User: The target is a bacterial phosphoserine phosphatase: MTKLHVFDMDGTLLQSTASIEISRAVGELAAGELIEQSWFKGEISDVRFWELCLPLWEGLSEADIDDAFAASPWIGGVVEVFADIRNRGEYSTVISQSPQFFVERLTGLGADSAFGAQVALRSEVGPESLLSAEDKVSIVSKLLAEYGLAEGDCVAYGDSTSDIPLFGKLPNTVAVNASPRVRELATIEYEGSDLRGAYVLGRGLL

The starting minibinder is: MNLKEALELIDTFDVSDAERGYIKGNITDYFTIGENAGTVYTDEEALHAIKEAYKSAGKWVEKRRAQ

Computed backbone of the complex, before any changes:
């Protein structure tokens, strides 16, 4: 039976956030950390977060983005998991609130699709640029319909508040190194640095 | 640790037959991801995977019982 595997990126596949890793790559880690702290504390909006980040990243080339992506602290086993999903004739997707220009590179690691926020370098950002937690639900629903799959044929893997609406909708969910709220909501949980471990637990729900 | 050694260890666990089958299934898959040949993990890696499968076994059995 064909299956869909849905992965969050930040905190799940990536043992960091894309904004931190991009800021590190451009020599602006301290600024990037302050912006993330302000956002985490609720001091700035999601839109304001990107308004502050994008100027720091203005000079990035495609090669710079590739280098930042390659240097990022990916959880172990990502490539192996995506390859195993494909070898079984199943689908993988990554859905993240991080910018599409970074997230899309996960297809180069073997993900079948990757969906990020419409936040682009040297461009203005507005509310329509964001990828909401509810957008994750909509994207998964669309993919299930396109593939002719039911919600029971899907496993979602996530760690944070952006995953909560999706985890409330789907029967098969894996909390990966997750916050207490996400662990409580998820069907099953995994703690560790090897995605293969989380993945086989997720398969066991199907 | 290889798959045979891992399965032998799981056979020593004080768990139900359903839980044991779940743990063995997970660990078999863990050792065969990406390749059909037997993967060898360090003892630390394999024991961690077994521990995580063991932790989840109770929830899995409960989910199956409710279906």
């Amino acid at each position: 039976m064909t299956k869909l595997h849905v992965f969050d990126m930040d905190g799940t596949l990536l043992q960091s956030t894309a904004s931190i890793e991009i800021s590190r790559a451009v020599g602006e880690l301290a600024a990037g950390e302050l912006i993330e702290q302000s956002w985490f504390k609720g001091e700035i909006s999601d839109v304001r977060f990107w308004e502050l980040c994008l100027p720091l990243w203005e000079g990035l080339s495609e090669a710079d983005i590739d280098d930042a992506f390659a240097a990022s602290p990916w959880i172990g086993g990502v490539v192996e998991v995506f390859a195993d999903i494909r070898n079984r004739g199943e689908y993988s997707t990554v859905i993240s609130q991080s910018p599409q220009f970074f997230v899309e590179r996960l297809t180069g690691l073997g993900a079948d699709s990757a969906f990020g926020a419409q936040v682009a370098l040297r461009s203005e950002v507005g509310p329509e640029s964001l990828l909401s937690a509810e957008d994750k639900v909509s994207i998964v629903s669309k993919l299930l319909a396109e593939y002719g799959l039911a919600e029971g044929d899907c496993v979602a893997y996530g760690d944070s508040t952006s995953d909560i609406p999706l985890f409330g909708k789907l029967p098969n969910t894996v909390a990966v190194n997750a916050s207490p709220r996400v662990r409580e909501l998820a069907t099953i949980e995994y703690e560790g640095s090897d995605l293969r471990g989380a993945y086989v637990l997720g398969r066991g729900l199907l | 640790m290889n798959l045979k050694e891992a399965l032998e260890l799981i056979d020593t666990f004080d768990v139900s037959d359903a839980e044991r089958g779940y743990i063995k299934g997970n660990i078999t898959d863990y050792f065969t991801i990406g390749e059909n040949a037997g993967t060898v993990y360090t003892d630390e890696e394999a024991l961690h995977a077994i521990k995580e499968a063991y932790k989840s076994a109770g929830k899995w059995v409960e989910k199956r019982r409710a279906q």

All structures and outcomes here are model predictions, not experimental measurements. What do G34R and E52K do to the binder?

Expert: The predicted effect is strongly negative, so the start remains the current lead. Binder G34 loses its backbone hydrogen bond to target D84, and position 52 leaves target Y190 and E191. The binder sits elsewhere, with R34 against target L34 and K52 bonding to the backbone of target L56 and E58. Either replacement could be responsible.

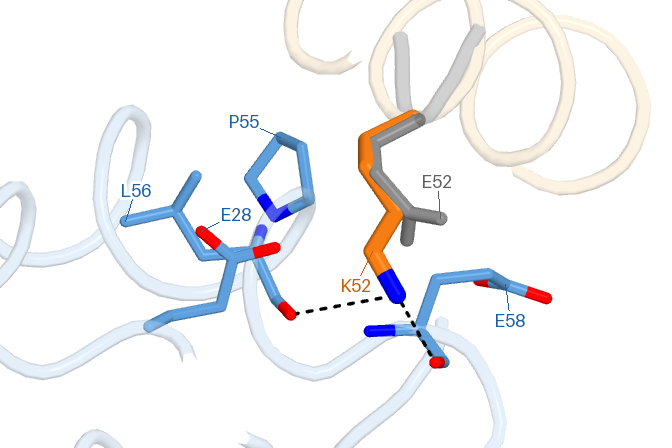
E52K near target E28, P55, L56 and E58, with the old side chain gray, the new one orange and target residues blue. These views use one predicted model apiece and draw its polar contacts as dashes; some don't hold up in repeat predictions, and the text doesn't count them.

User: What about I33E with S56D?

Expert: The pair has a strongly negative predicted effect, and the model cannot place the binder reliably. In the current lead, I33 nestles among target E80, D84, R196, Y199 and V200, while S56 rests on target I188. Burying carboxylates beside those acidic and nonpolar groups is probably costly.

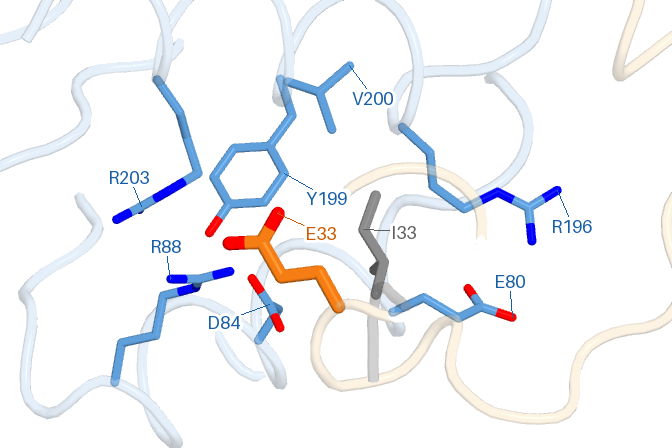
I33E among target E80, D84, R196, Y199 and V200.

User: How do K63H and R64K fare?

Expert: Their predicted effect is positive, and this candidate becomes the current lead. H63 keeps lysine's hydrogen bond to target N172 and its contact with T187, adding P171 and L205. K64 bonds to the backbone of target L205, whereas arginine has no steady partner. Binder W60 also settles against L205. Fuller coverage of this patch may explain the gain.

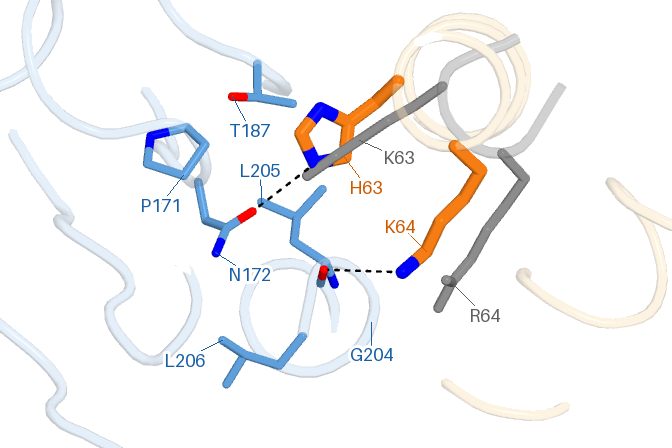
K63H and R64K beside target P171, N172, T187 and L205.

User: And Y30N with I33K?

Expert: The predicted effect is strongly negative, with no dependable binding arrangement. Binder Y30 hydrogen-bonds to target D194 and lies across R196, G197 and V200, a span asparagine is probably too short to cover. Lysine would also bring positive charge to where I33 meets target R196.

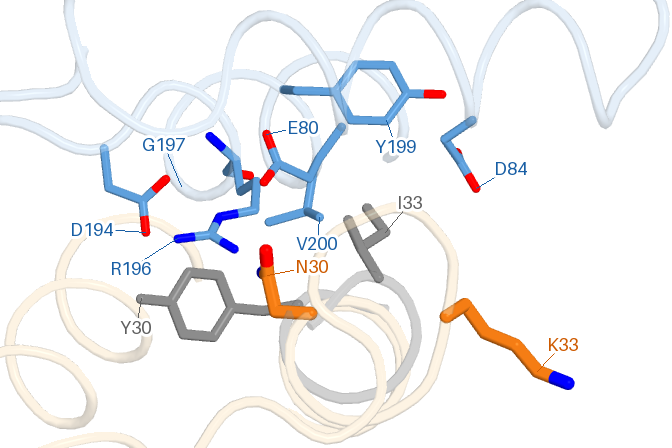
Y30N and I33K near target D84, D194, R196 and V200.

User: What does T39W do?

Expert: Its predicted effect is neutral, so the current lead stands. T39, in a binder loop, hydrogen-bonds to target R196, which tryptophan only grazes. That bond appears dispensable.

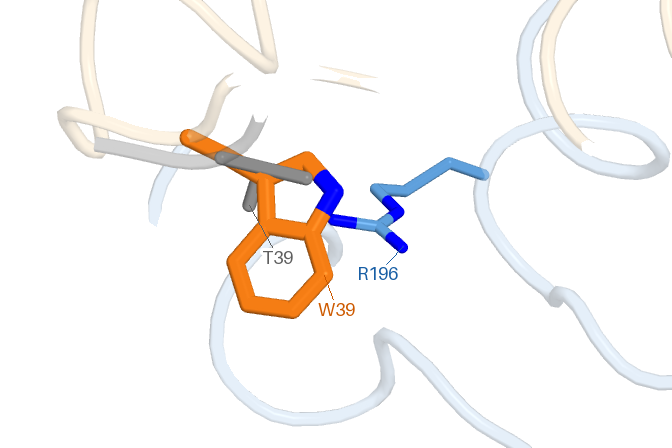
T39W beside target R196.

User: What happens with I33L and E52H?

Expert: Together they have a negative predicted effect. L33 retains target D84, R196 and Y199 and adds V200, while H52 reproduces glutamate's contacts with target Y190 and E191. Elsewhere, binder N26 trades packing against target L201 for a bond to the V200 backbone, binder H48 gains target Y190, and binder W60 loses target L205. These mixed shifts do not clearly explain the decline.

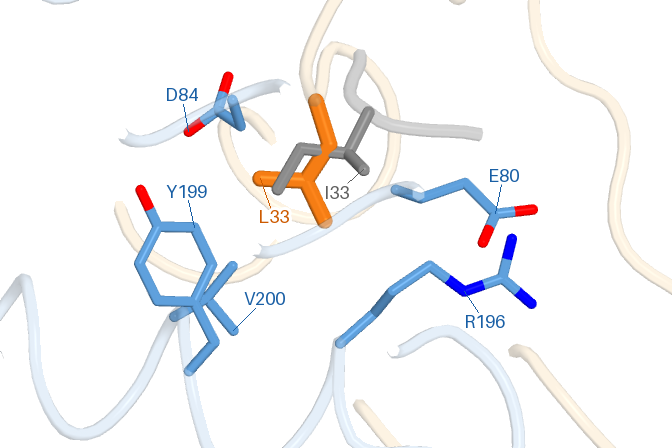
I33L among target D84, R196, Y199 and V200.

User: And E52A alone?

Expert: The predicted effect is negative. Alanine still touches target Y190, but gives up glutamate's packing against target E191 and the hydrogen bond to its backbone. A methyl group seems too short to span both residues.

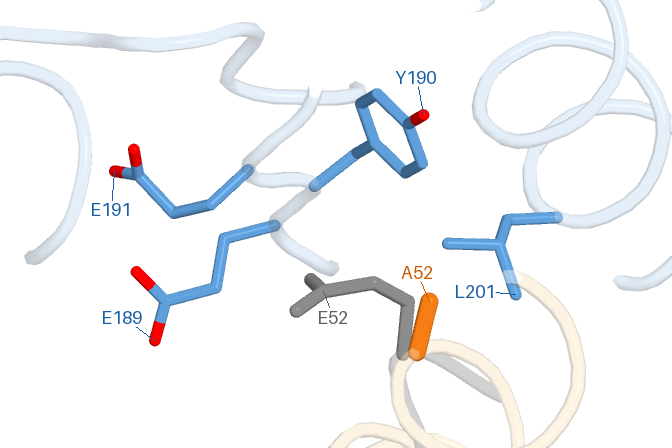
E52A beside target Y190 and E191.

User: How does N26A compare?

Expert: This replacement has a positive predicted effect and joins K63H and R64K in the current lead. Asparagine contacts target V200 and L201, while alanine keeps only V200, and binder H48 gains packing against target Y190. Alanine favors helices and puts no polar amide against this nonpolar patch, which may outweigh the lost contact.

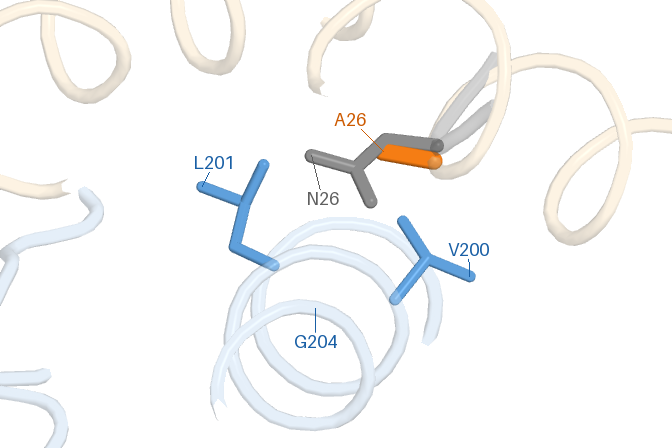
N26A near target V200, L201 and G204.

User: What about I33H with K59L?

Expert: Strongly negative is the predicted effect here, and the binder's placement becomes uncertain. Histidine would put a polar ring where I33 fits among target E80, D84, R196 and Y199. Leucine's side chain cannot make K59's hydrogen bonds to the backbone of target R183 and A186. This candidate does not separate the two costs.

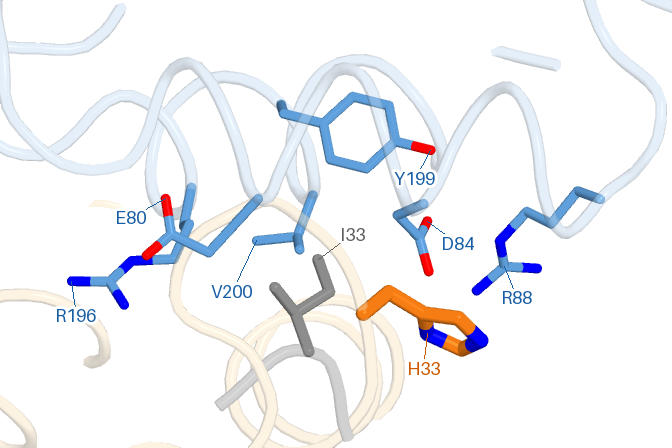
I33H among target E80, D84, R196 and Y199.

User: What comes of W60Y?

Expert: The predicted effect is neutral, and W60 stays. Tryptophan bonds to the backbone of target G204 and leans on L205, whereas tyrosine only brushes these and I188. The tryptophan contacts seem to contribute little.

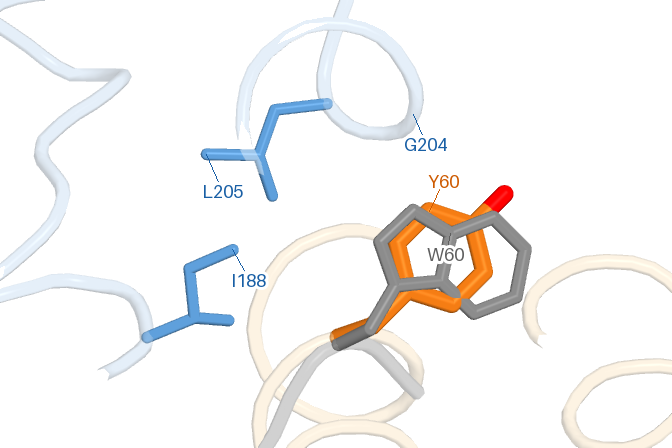
W60Y near target I188, G204 and L205.

User: And H48V with K59Y?

Expert: For this pair the predicted effect is negative. H48 lies against target Y190 and bonds to the E191 backbone, while valine makes no lasting contact. Y59 gives up lysine's bonds to the target backbone and merely skims target T187 and I188. Either loss could matter.

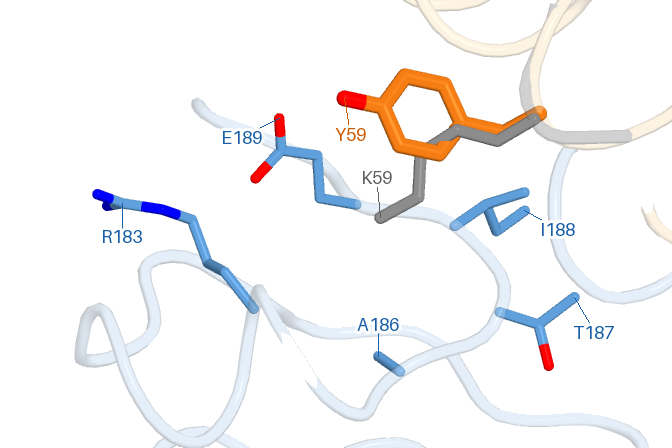
K59Y near target R183, A186, T187 and I188.

User: How about A37H with K59N?

Expert: The predicted effect is neutral, and neither is kept. H37 meets target E80 more fully than alanine does, while N59 loses the bonds to target R183 and A186. Binder T39 gains a bond to target R196, and binder W60 gains packing against target G204. Either lysine's bonds are dispensable or these gains offset them.

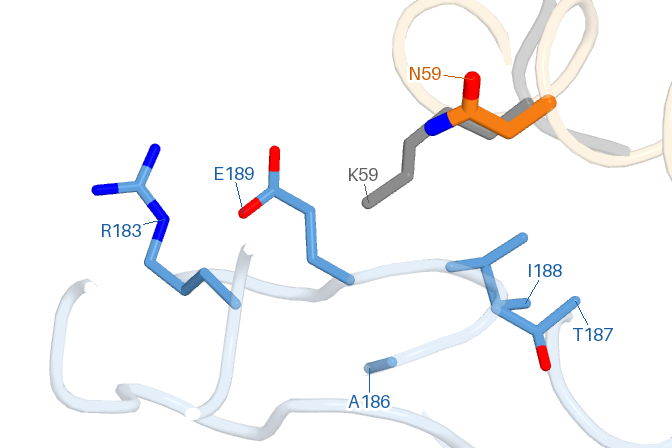
K59N near target R183, A186, T187 and I188.

User: What do S56N and W60Y do together?

Expert: They leave the current lead in place, with a neutral predicted effect. Like serine, N56 touches target I188 and bonds to the E189 backbone, while Y60 has only faint contact with target G204 and L205. Binder K59 swaps its backbone bonds for a salt bridge to target E189, which binder K55 also reaches, so this stretch seems adaptable.

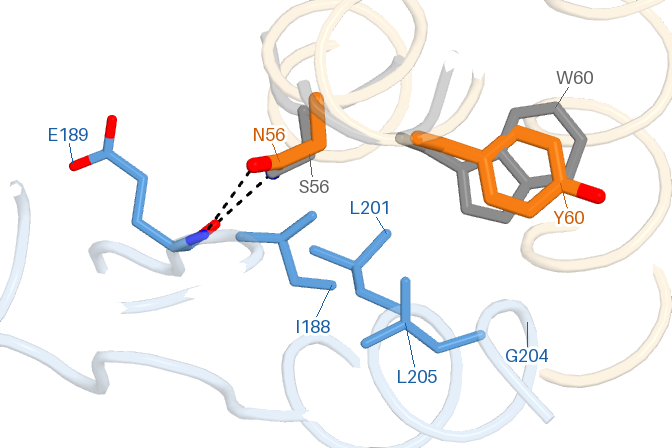
S56N and W60Y beside target I188, E189, G204 and L205.

User: What about E52M?

Expert: Its predicted effect is neutral, so E52 stays. Methionine lies against both target Y190 and E191 without glutamate's hydrogen bond, and binder K59 loses its bond to target A186. Set beside E52A, this suggests that reach and packing matter more at position 52 than charge or that hydrogen bond.

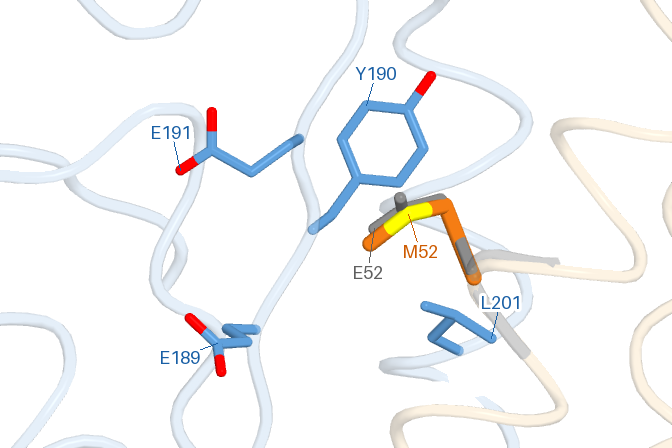
E52M beside target Y190 and E191.

User: And A26I?

Expert: The predicted effect is neutral, and alanine is retained. Isoleucine reaches target L201 as well as V200, but binder Y22 loses its hold on target L201 and G204. Binder K59 and H63 gain contacts with target E189 and L205, respectively. The gains and losses may cancel.

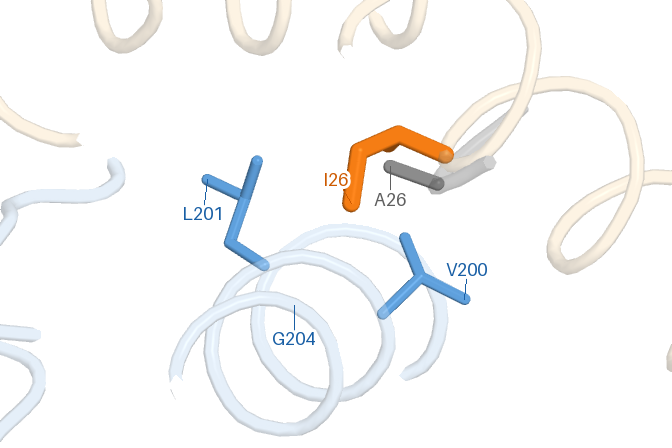
A26I near target V200, L201 and G204.

User: How do Y30K and Y41I fare?

Expert: This candidate has a strongly negative predicted effect and no trustworthy placement. Both binder tyrosines rest against target R196, and Y30 also bonds to target D194. Removing both rings while setting a lysine beside that arginine plausibly undoes the patch.

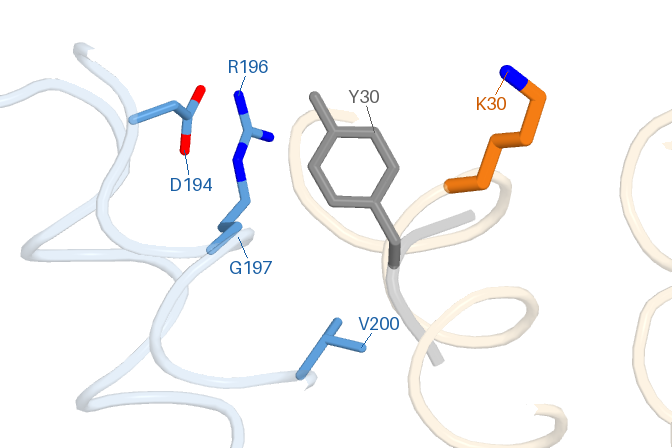
Y30K near target D194, R196, G197 and V200.

User: What about Y30F with A37R?

Expert: The predicted effect is strongly negative. F30 still covers target R196, G197 and V200 but lacks the hydroxyl that bonds to D194. R37 presses against target E80, which alanine hardly reaches. Binder H48 also loses its packing against target Y190, and binder K59 its bonds to the target backbone. The missing hydroxyl is a plausible cause, though the bulky arginine cannot be excluded.

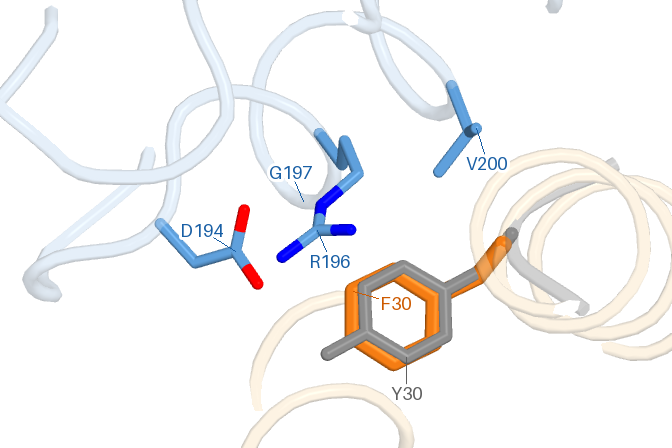
Y30F near target D194, R196, G197 and V200.

User: Which candidate is best overall, and what does this target want from a binder?

Expert: The best carries N26A, K63H and R64K, and is predicted to be far better than the start, with a confidently modelled interface: MNLKEALELIDTFDVSDAERGYIKGAITDYFTIGENAGTVYTDEEALHAIKEAYKSAGKWVEHKRAQ

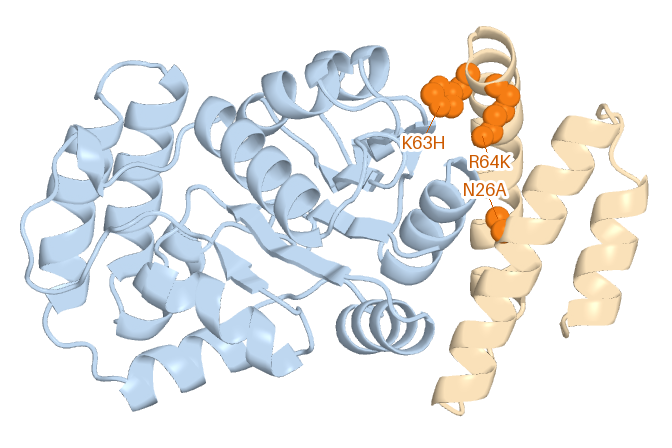
The whole final complex, with the target pale blue, the binder pale orange and the N26A, K63H and R64K side chains as orange spheres.

On the binder's second helix, the predictions favor tyrosine at 30, bonding to target D194 and covering R196, G197 and V200, and isoleucine at 33, tucked against target D84, R196 and Y199. Every candidate that alters either does worse, although each also carries a second replacement. At 26 they favor a nonpolar side chain facing target V200, with alanine sufficient and isoleucine tolerated.

On the third helix, they favor a long, flexible residue at 52, glutamate or methionine, spanning target Y190 and E191, and probably histidine at 48 beside it. H63 and K64 are favored as a pair, engaging target P171, N172, T187 and L205. Binder positions 39, 56, 59 and 60 accept some variation.

The predictions argue against charged or polar residues at 33, giving up the tyrosine at 30, and shortening 52 to alanine. The combination of G34R and E52K is also disfavored, as it moves the modelled binder off this site.